# Tuning an antibody against a cupin domain

The target is a cupin type-2 domain-containing protein from Pseudomonadota.

Target sequence: MQNETINLKQHLAAIKEYWQPEIINRHGFQFHLVKLLGDYGWHTHGYSDKVLFAVEGDMAVDFADGGSMTIREGEMAVVPKSVSHRPRSENGCSLVLIELSDPSEAV

Starting antibody Fv, numbered sequentially along each chain: VH: EVQLVESGAEVKKPGSSVKVSCKASGGSLRYDANSWVRQAPGQGLEWMGRIEPLYRSIRYAQKFQGRVTITADESTSTAYMELSSLRSEDTAVYYCARSLTGKPPSILHYWGQGTTVTVSS VL: QSALTQPASVSGSLGQSVTISCTGTSSVVSNGLSVSWYQQHPGKAPNLMIYDTKRASGVSNRFSGSKSGNTASLTISGLQAEDEADYYCSSVTKDDLLVFGGGTKLTVL

Backbone model:
Amino acid sequence: MQNETINLKQHLAAIKEYWQPEIINRHGFQFHLVKLLGDYGWHTHGYSDKVLFAVEGDMAVDFADGGSMTIREGEMAVVPKSVSHRPRSENGCSLVLIELSDPSEAV
Amino acid sequence: EVQLVESGAEVKKPGSSVKVSCKASGGSLRYDANSWVRQAPGQGLEWMGRIEPLYRSIRYAQKFQGRVTITADESTSTAYMELSSLRSEDTAVYYCARSLTGKPPSILHYWGQGTTVTVSS
Amino acid sequence: QSALTQPASVSGSLGQSVTISCTGTSSVVSNGLSVSWYQQHPGKAPNLMIYDTKRASGVSNRFSGSKSGNTASLTISGLQAEDEADYYCSSVTKDDLLVFGGGTKLTVL
Repeated sequence: MQNETINLKQHLAAIKEYWQPEIINRHGFQFHLVKLLGDYGWHTHGYSDKVLFAVEGDMAVDFADGGSMTIREGEMAVVPKSVSHRPRSENGCSLVLIELSDPSEAV
Repeated sequence: EVQLVESGAEVKKPGSSVKVSCKASGGSLRYDANSWVRQAPGQGLEWMGRIEPLYRSIRYAQKFQGRVTITADESTSTAYMELSSLRSEDTAVYYCARSLTGKPPSILHYWGQGTTVTVSS
Repeated sequence: QSALTQPASVSGSLGQSVTISCTGTSSVVSNGLSVSWYQQHPGKAPNLMIYDTKRASGVSNRFSGSKSGNTASLTISGLQAEDEADYYCSSVTKDDLLVFGGGTKLTVL
């Protein structure tokens, strides 16, 4: 199987709808390339920790304890599995979200 | 446009289990959140749980934790809810409901017509 | 102890306006209270009317949603006989659990 680069900006530029990720699986990792605008609401991830990397624009993530973090363009952060959080972006954010692939649910 | 078709009415004995299915036409089972909501006769709406296949997230209301199992089969576009250790107070109409992709999973845009489950001896 | 509180009933006359309130506890209030509103006629499934302050597709502009502080409100103007139904607000807790209010029976006089 050949290794290949993934041009994040090219893939993200082709995305037309907010909150609808393009999903790429490589070498046991799953990459969600997604554009964010507005407020997604509270939710949790049940399988693995997720790395959030802001490719363009800024986003924020709220937590149940009242804490919040801002992920600015070029920054990344980790949201632990099973931790409720609320992602949002007032002015828009192009994001890559990275998690472990679940082999039992591979597509 | 999404349409949700639930399995037929069931009569169950106390202590048994029931599994209700919800088949979707339209939308995407992978990207949409799938909730189950029940309503006992003369009572209000009671959320039981939700599955979000994309994020591998399953959440259950505390009241049902340990008795409810929610699953999804993407190949058949069908979500399932199984409730075990049935009691007479589990007699209710069970609704499946679905969010829209790109909207918060807590917003239930589409509803099935409900499945009546009667628990009696 | 419900995270969302609604009045048990409200009434209004044909052609008038009515407002149904939904008040949240700290478990559902973050930067304000964001709710969805559902209408349910007897024997029917609930139907989404409002999410946050936006009308769902196909919903009459007689229905409007608003919010202030820890309270969200559904206002129905120009009351018609078919508006007589049960109305539920819903929201999500900070622990990612969906909750419904107890419901409000609207009677059109």

All structures and binding outcomes here are computed predictions, not measurements.

## CDR-L3 and the heavy-chain loops

Q: How is predicted binding affected by light-chain D to L at position 95 and D to Y at position 96?

A: It becomes far less favourable, so the starting design remains the template, the best design so far. In CDR-L3, D96 rests against target W42 and H43 and hydrogen-bonds to the side chain and backbone of target T44, while D95 is peripheral. The mutant cannot be placed reliably, plausibly because tyrosine cannot reproduce that compact polar fit.

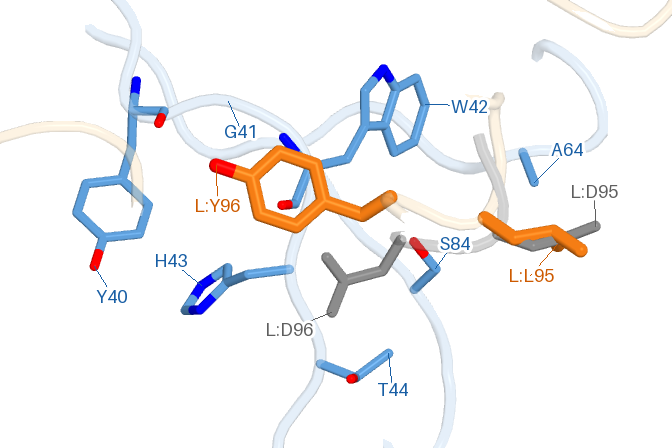
Light-chain D to L at position 95 and D to Y at position 96, overlaid on the template's pose near target W42, H43 and T44, with old side chains gray, new ones orange and target residues blue. Each close-up shows one of several predicted models, with close polar atoms joined by dashes; the text counts only contacts that most of the models share.

Q: Should a mutant with heavy-chain R to S at position 30 and P to Y at position 105 bind worse than the template?

A: Yes, it is predicted to bind worse. R30 in CDR-H1 only grazes target Q30, whereas P105 in CDR-H3 lies against target Y40. Losing proline's rigid ring may matter, but no dependable pose emerges to show it.

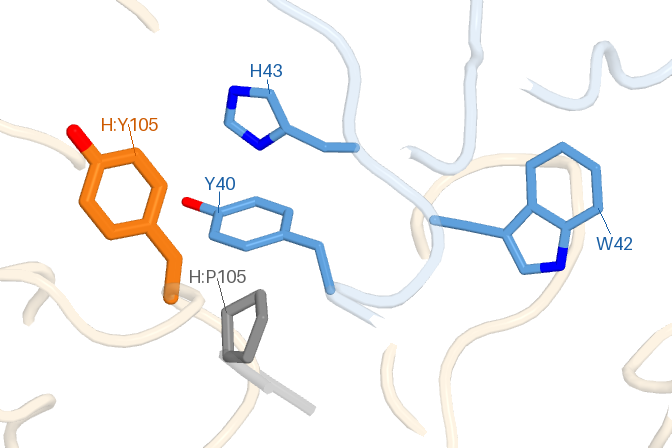
Heavy-chain P to Y at position 105, near target Y40, W42 and H43.

Q: Is heavy-chain L to A at position 54 with G to E at position 102 a downgrade?

A: Yes, a large predicted downgrade, with an uncertain pose. L54 in CDR-H2 covers target P21, I23 and H32, which alanine is probably too short to do. Glutamate also adds bulk and charge where G102 of CDR-H3 skims target Y18 and W19.

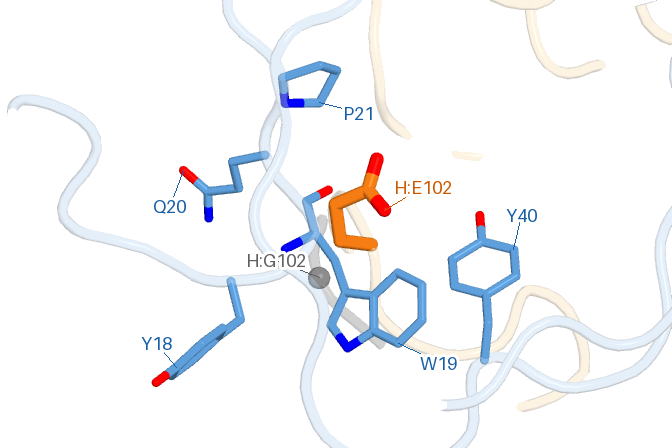
Heavy-chain G to E at position 102, overlaid on the template's pose near target Y18, W19 and Q20.

Q: Does heavy-chain Y to W at position 55 with light-chain K to R at position 94 sacrifice binding strength?

A: No, predicted strength improves, and this mutant becomes the template. Heavy-chain Y55 contacts target H43 and H45; the larger W55 spans target P21, H32 and H43 and hydrogen-bonds to Y40. Light-chain R94 keeps lysine's contacts with target W42, A64 and S84. Tryptophan's broad ring and NH donor seem to suit this site, though either mutation could contribute.

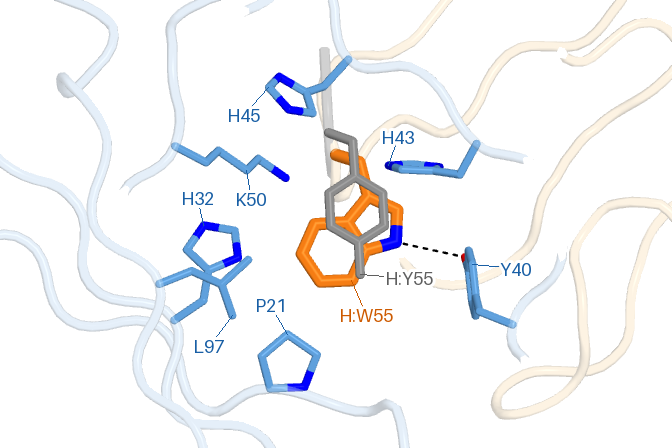
Heavy-chain Y to W at position 55, among target P21, H32, Y40 and H43.

## CDR-H3 and the light-chain loops

Q: How does heavy-chain T to P at position 101 with light-chain N to G at position 31 rate?

A: Most likely neutral for predicted binding, and the template stays. Heavy-chain P101 loosens threonine's contact with target Q20, but heavy-chain Y31 now meets that residue, perhaps compensating. In CDR-L1, N31 has no lasting contact and G31 only brushes target R86.

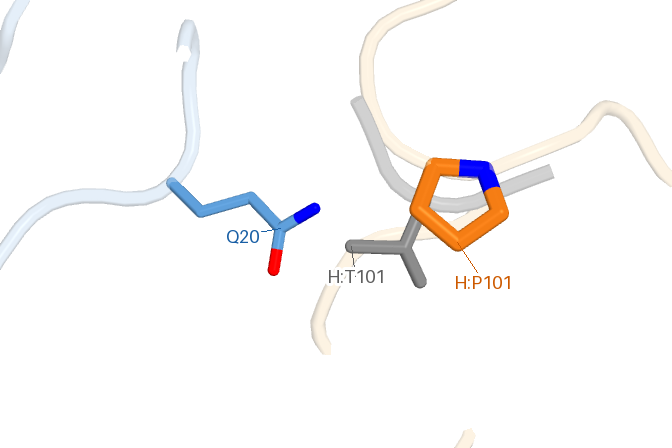
Heavy-chain T to P at position 101, beside target Q20.

Q: What happens to target engagement with heavy-chain K to W at position 103 and light-chain N to G at position 31?

A: It is predicted to weaken. Heavy-chain K103 hardly reaches target Y40, while W103 lies against target W19 and forms backbone hydrogen bonds with W19 and Y40. Light-chain G31 again grazes target R86. However, the pose shifts: heavy-chain E52 loses its hydrogen bonds to target Y40 and H43, and heavy-chain L54 leaves target P21. The new contacts apparently do not repay these losses.

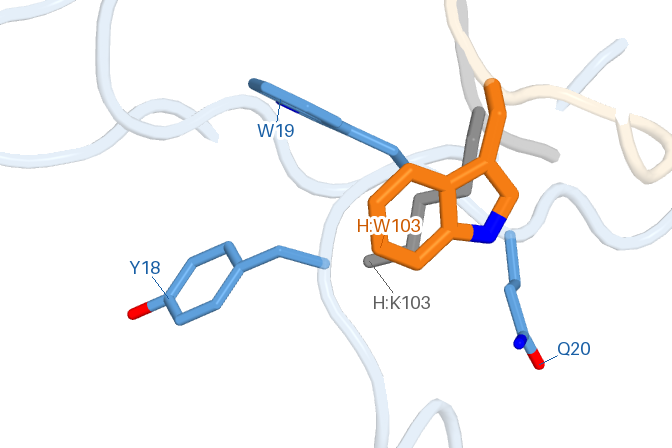
Heavy-chain K to W at position 103 near target Y18, W19 and Q20, with the template overlaid on the new pose.

Q: How is the favourability of binding affected by heavy-chain G to Y at position 102 and light-chain V to L at position 92?

A: It goes down in the prediction. Light-chain L92 meets target W42 as valine does, but heavy-chain Y102 finds no stable partner. Heavy-chain E52, W55 and T101 lose contact with target H43, P21 and Q20, respectively, suggesting that the added bulk disturbs the surrounding fit.

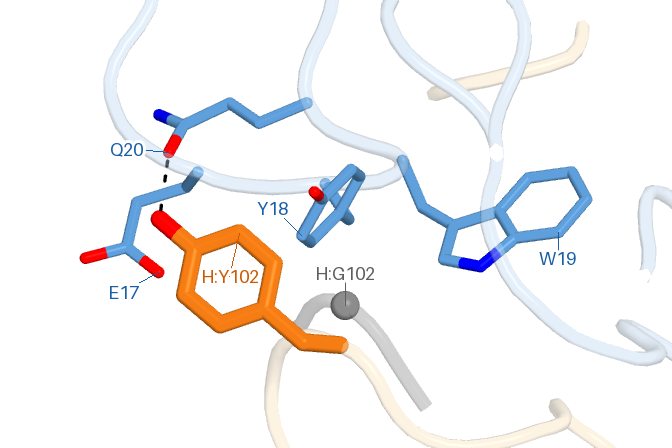
Heavy-chain G to Y at position 102, near target Y18, W19 and Q20.

## CDR-H2 and the light-chain loops

Q: Should heavy-chain R to Q at position 56 and S to D at position 57, plus light-chain D to K at position 96, give worse binding than the template?

A: Yes, predicted binding is far worse, with no trustworthy pose. Heavy-chain R56 forms a salt bridge with target E99, which neutral glutamine cannot. Heavy-chain S57 and light-chain D96 both hydrogen-bond to target T44, and both positions change charge. Any of these mutations could be responsible.

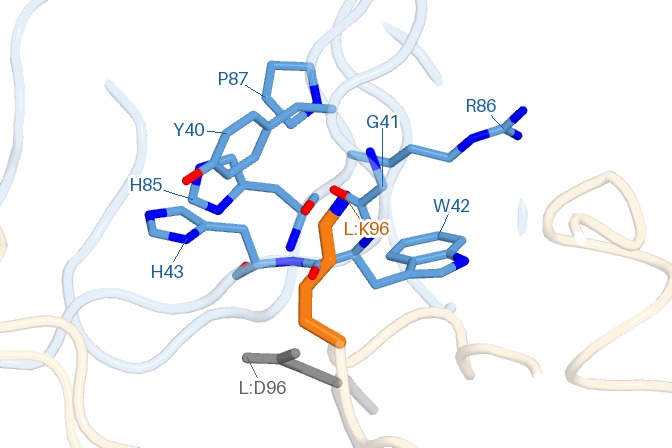
Light-chain D to K at position 96, overlaid on the template's pose near target W42, H43 and R86.

Q: Should heavy-chain R to L at position 56 with light-chain D to W at position 96 count as a downgrade?

A: Yes, a large one by prediction. The mutant's placement is unresolved, but leucine cannot pair with the charge of target E99, and tryptophan is probably too bulky for aspartate's niche beside target T44. Hydrophobic surface appears a poor substitute for these polar contacts.

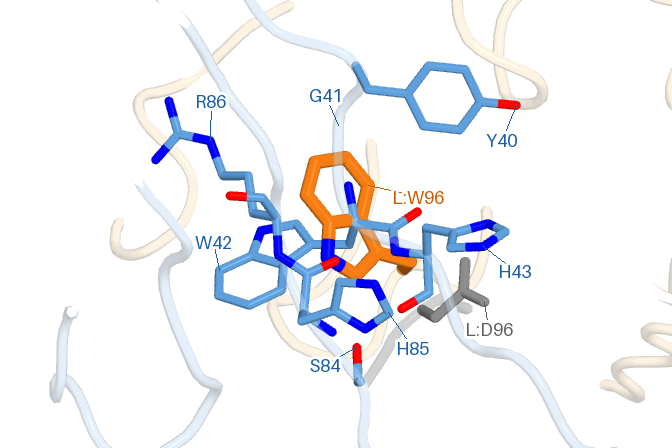
Light-chain D to W at position 96, overlaid on the template's pose near target W42, H43 and S84.

Q: Does heavy-chain S to T at position 57 with light-chain R to S at position 94 cost binding strength?

A: Yes, predicted strength falls. The antibody adopts a different pose, in which heavy-chain T57 lacks serine's hydrogen bond to target T44 and merely skims A106. Light-chain S94 trades arginine's hold on target W42, A64 and S84 for glancing contact with T44 and S82. Either mutation might drive the move.

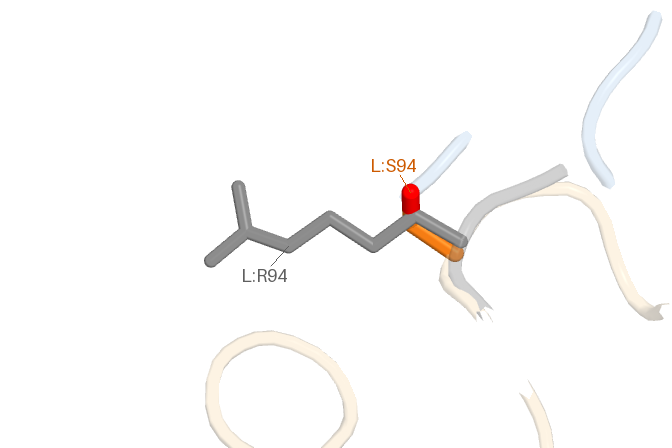
Light-chain R to S at position 94, with the template overlaid on the new pose and no target residue near enough to draw.

Q: How would you rate heavy-chain R to V at position 56 with light-chain S to F at position 30?

A: Most likely harmful to predicted binding. Heavy-chain V56 still meets target Y47 and adds contacts with G46 and D102, but the salt bridge to E99 is gone. Light-chain F30 loses serine's hydrogen bond to target R86. Light-chain N31 and L33 pick up that residue, seemingly without making up the deficit.

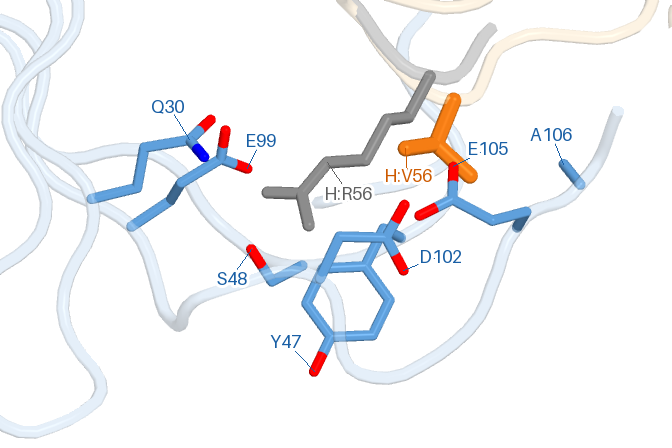
Heavy-chain R to V at position 56, near target Y47, E99 and D102.

Q: What follows for engagement from heavy-chain W to H at position 55 and S to H at position 57?

A: Little change is predicted, and the template stays. In a shifted pose, heavy-chain H55 leaves tryptophan's site for target Y47, while heavy-chain H57 both touches and hydrogen-bonds to target T44. Heavy-chain E52 loses its hydrogen bonds, but new CDR-H3 contacts with target Y18 and W19 may offset that.

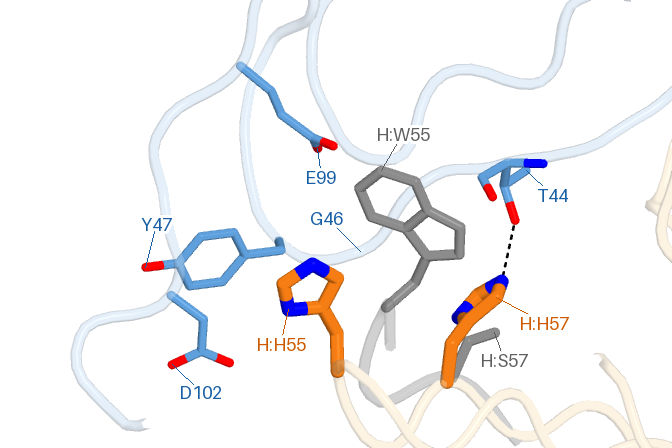
Heavy-chain W to H at position 55 and S to H at position 57 near target T44 and Y47, with the template overlaid on the new pose.

Q: How does the favourability of binding respond to heavy-chain L to I at position 54 and light-chain N to G at position 31?

A: It is predicted to go up, and both mutations enter the template. Heavy-chain L54 contacts only target P21, whereas I54 also reaches I23, and heavy-chain Y31 settles against target Q20 and P21. Light-chain G31 just brushes target R86. Isoleucine's branching may fit this nonpolar patch better, although it is not tested alone.

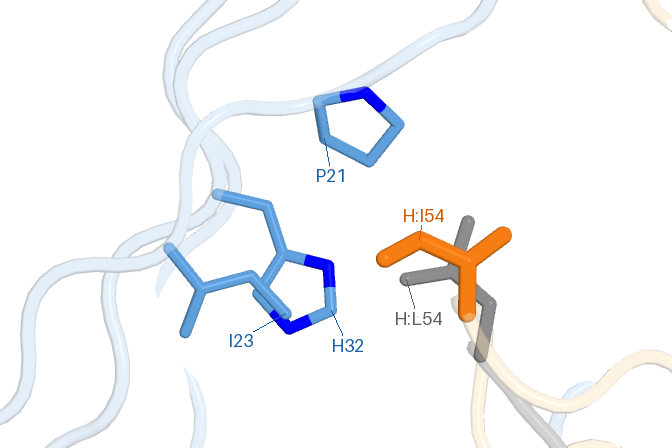
Heavy-chain L to I at position 54, beside target P21, I23 and H32.

## CDR-H3, CDR-H1 and neighbouring loops

Q: Should heavy-chain T to P at position 101 with K to W at position 103 bind worse than the template?

A: Yes, it is expected to bind far worse. Heavy-chain P101 loosens the contact with target Q20, while W103 exchanges lysine's faint touch on target Y40 for packing against W19. These contacts do not explain so large a drop.

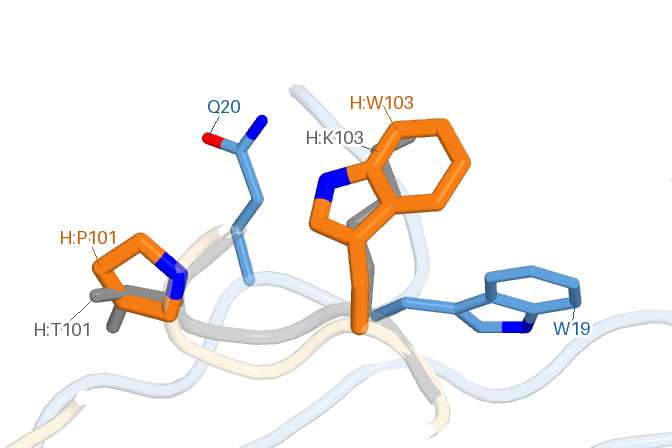
Heavy-chain T to P at position 101 and K to W at position 103 near target W19 and Q20, with the template overlaid on the new pose.

Q: Is heavy-chain G to I at position 102 with light-chain S to R at position 30 a step down?

A: Yes, a large predicted step down. Light-chain R30 stays against target W42 but swaps a hydrogen bond with R86 for one with F63. Heavy-chain I102 scarcely meets target Y18, while heavy-chain T101 and R56 lose target Q20 and S101, respectively. As with glutamate and tyrosine earlier, CDR-H3 may miss glycine's small size or flexibility.

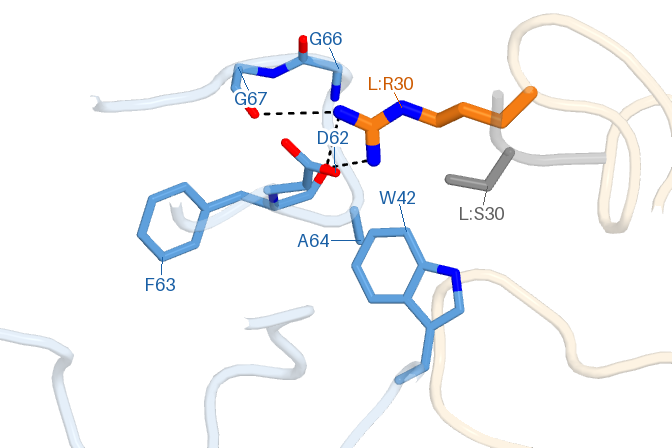
Light-chain S to R at position 30, near target W42, D62 and F63.

Q: Is strength sacrificed by heavy-chain Y to E at position 31 and S to H at position 57?

A: Yes, predicted strength falls sharply, and no reliable pose is found. Glutamate replaces the ring lying on target Q20 and P21, and histidine replaces the serine bonded to target T44. Since heavy-chain H57 is tolerated in an earlier pairing, losing the tyrosine seems the likelier cause.

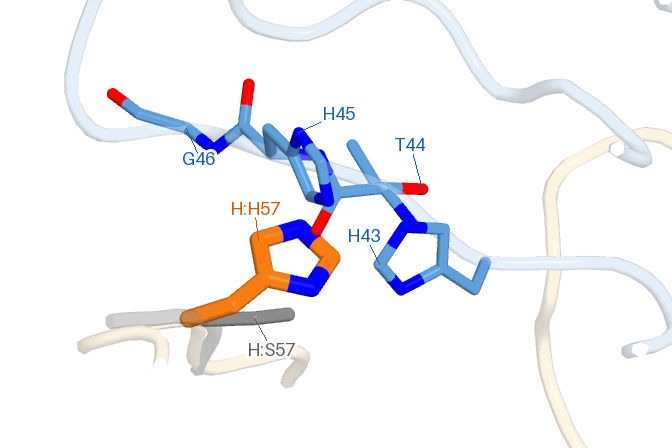
Heavy-chain S to H at position 57, overlaid on the template's pose near target H43, T44 and H45.

Q: How do heavy-chain R to K at position 56 and P to I at position 105, plus light-chain R to D at position 94, rate together?

A: Most likely harmful, by prediction. Heavy-chain K56 keeps the salt bridge to target E99 but loses arginine's hydrogen bonds to Y47, L100 and S101, so charge alone may not suffice. Heavy-chain I105 holds target Y40 as heavy-chain P104 lets go. Light-chain D94 retains its packing but loses a hydrogen bond to target A64.

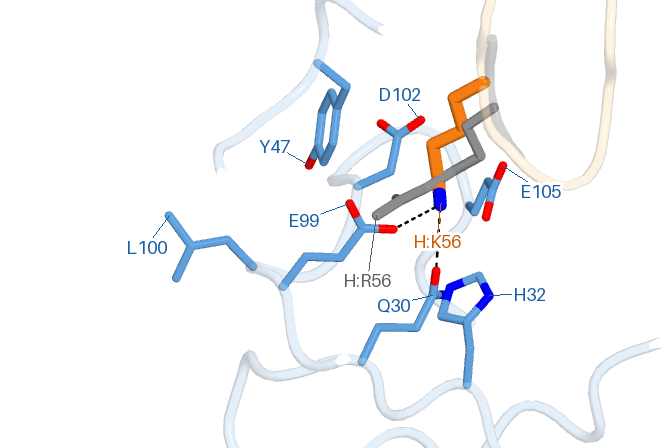
Heavy-chain R to K at position 56, near target Q30, Y47 and E99.

Q: What is the consequence for engagement of heavy-chain L to F at position 29, R to K at position 30 and T to P at position 101?

A: Stronger engagement is predicted, and this mutant becomes the template. Heavy-chain position 29 has no lasting target contact before or after, K30 gives up a faint touch on target I23, and P101 only grazes target Q20. The contacts do not explain the gain; an effect on loop shape is possible.

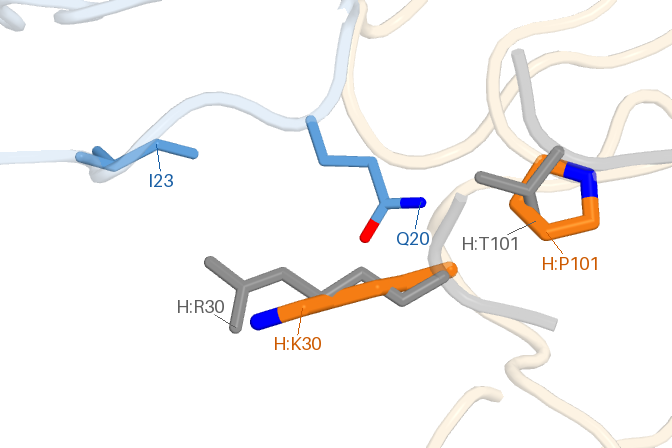
Heavy-chain R to K at position 30 and T to P at position 101, near target Q20 and I23.

## The whole interface

The best design overall carries heavy-chain F29, K30, I54, W55 and P101 with light-chain G31 and R94. It is predicted to bind far better than the start, with moderate confidence in its modelled interface.

Final sequence: VH: EVQLVESGAEVKKPGSSVKVSCKASGGSFKYDANSWVRQAPGQGLEWMGRIEPIWRSIRYAQKFQGRVTITADESTSTAYMELSSLRSEDTAVYYCARSLPGKPPSILHYWGQGTTVTVSS VL: QSALTQPASVSGSLGQSVTISCTGTSSVVSGGLSVSWYQQHPGKAPNLMIYDTKRASGVSNRFSGSKSGNTASLTISGLQAEDEADYYCSSVTRDDLLVFGGGTKLTVL

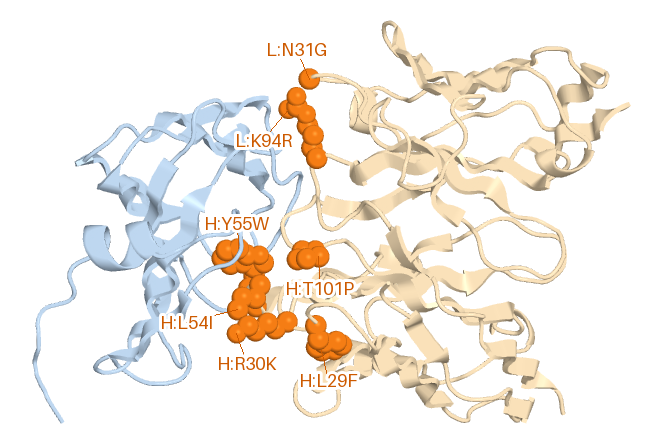
The final complex, with the target pale blue, the antibody pale orange and side chains that differ from the start as orange spheres.

Because mutations always come in groups here, preferences at single positions are inferences. The predictions favour an interface built around heavy-chain CDR-H2: branched, nonpolar I54 on target P21 and I23, and broad, aromatic W55 against target P21, H32 and H43. In the same loop, E52 hydrogen-bonds to target Y40 and H43, R56 pairs with target E99 and nearby backbone, and S57 hydrogen-bonds to target T44. Elsewhere on the heavy chain, aromatic Y31 covers target Q20 and P21, and prolines 104 and 105 rest on target Y40.

On the light chain, the predictions favour short, acidic D96 bonded to target T44, long, basic R94 along target W42 and A64, and compact V92 against target W42.

They disfavour replacing light-chain D96 or heavy-chain R56, putting alanine at heavy-chain 54 or glutamate at heavy-chain 31, and adding bulk at heavy-chain 102, 103 or 105 or light-chain 30. A new contact seems of little value when it displaces established ones.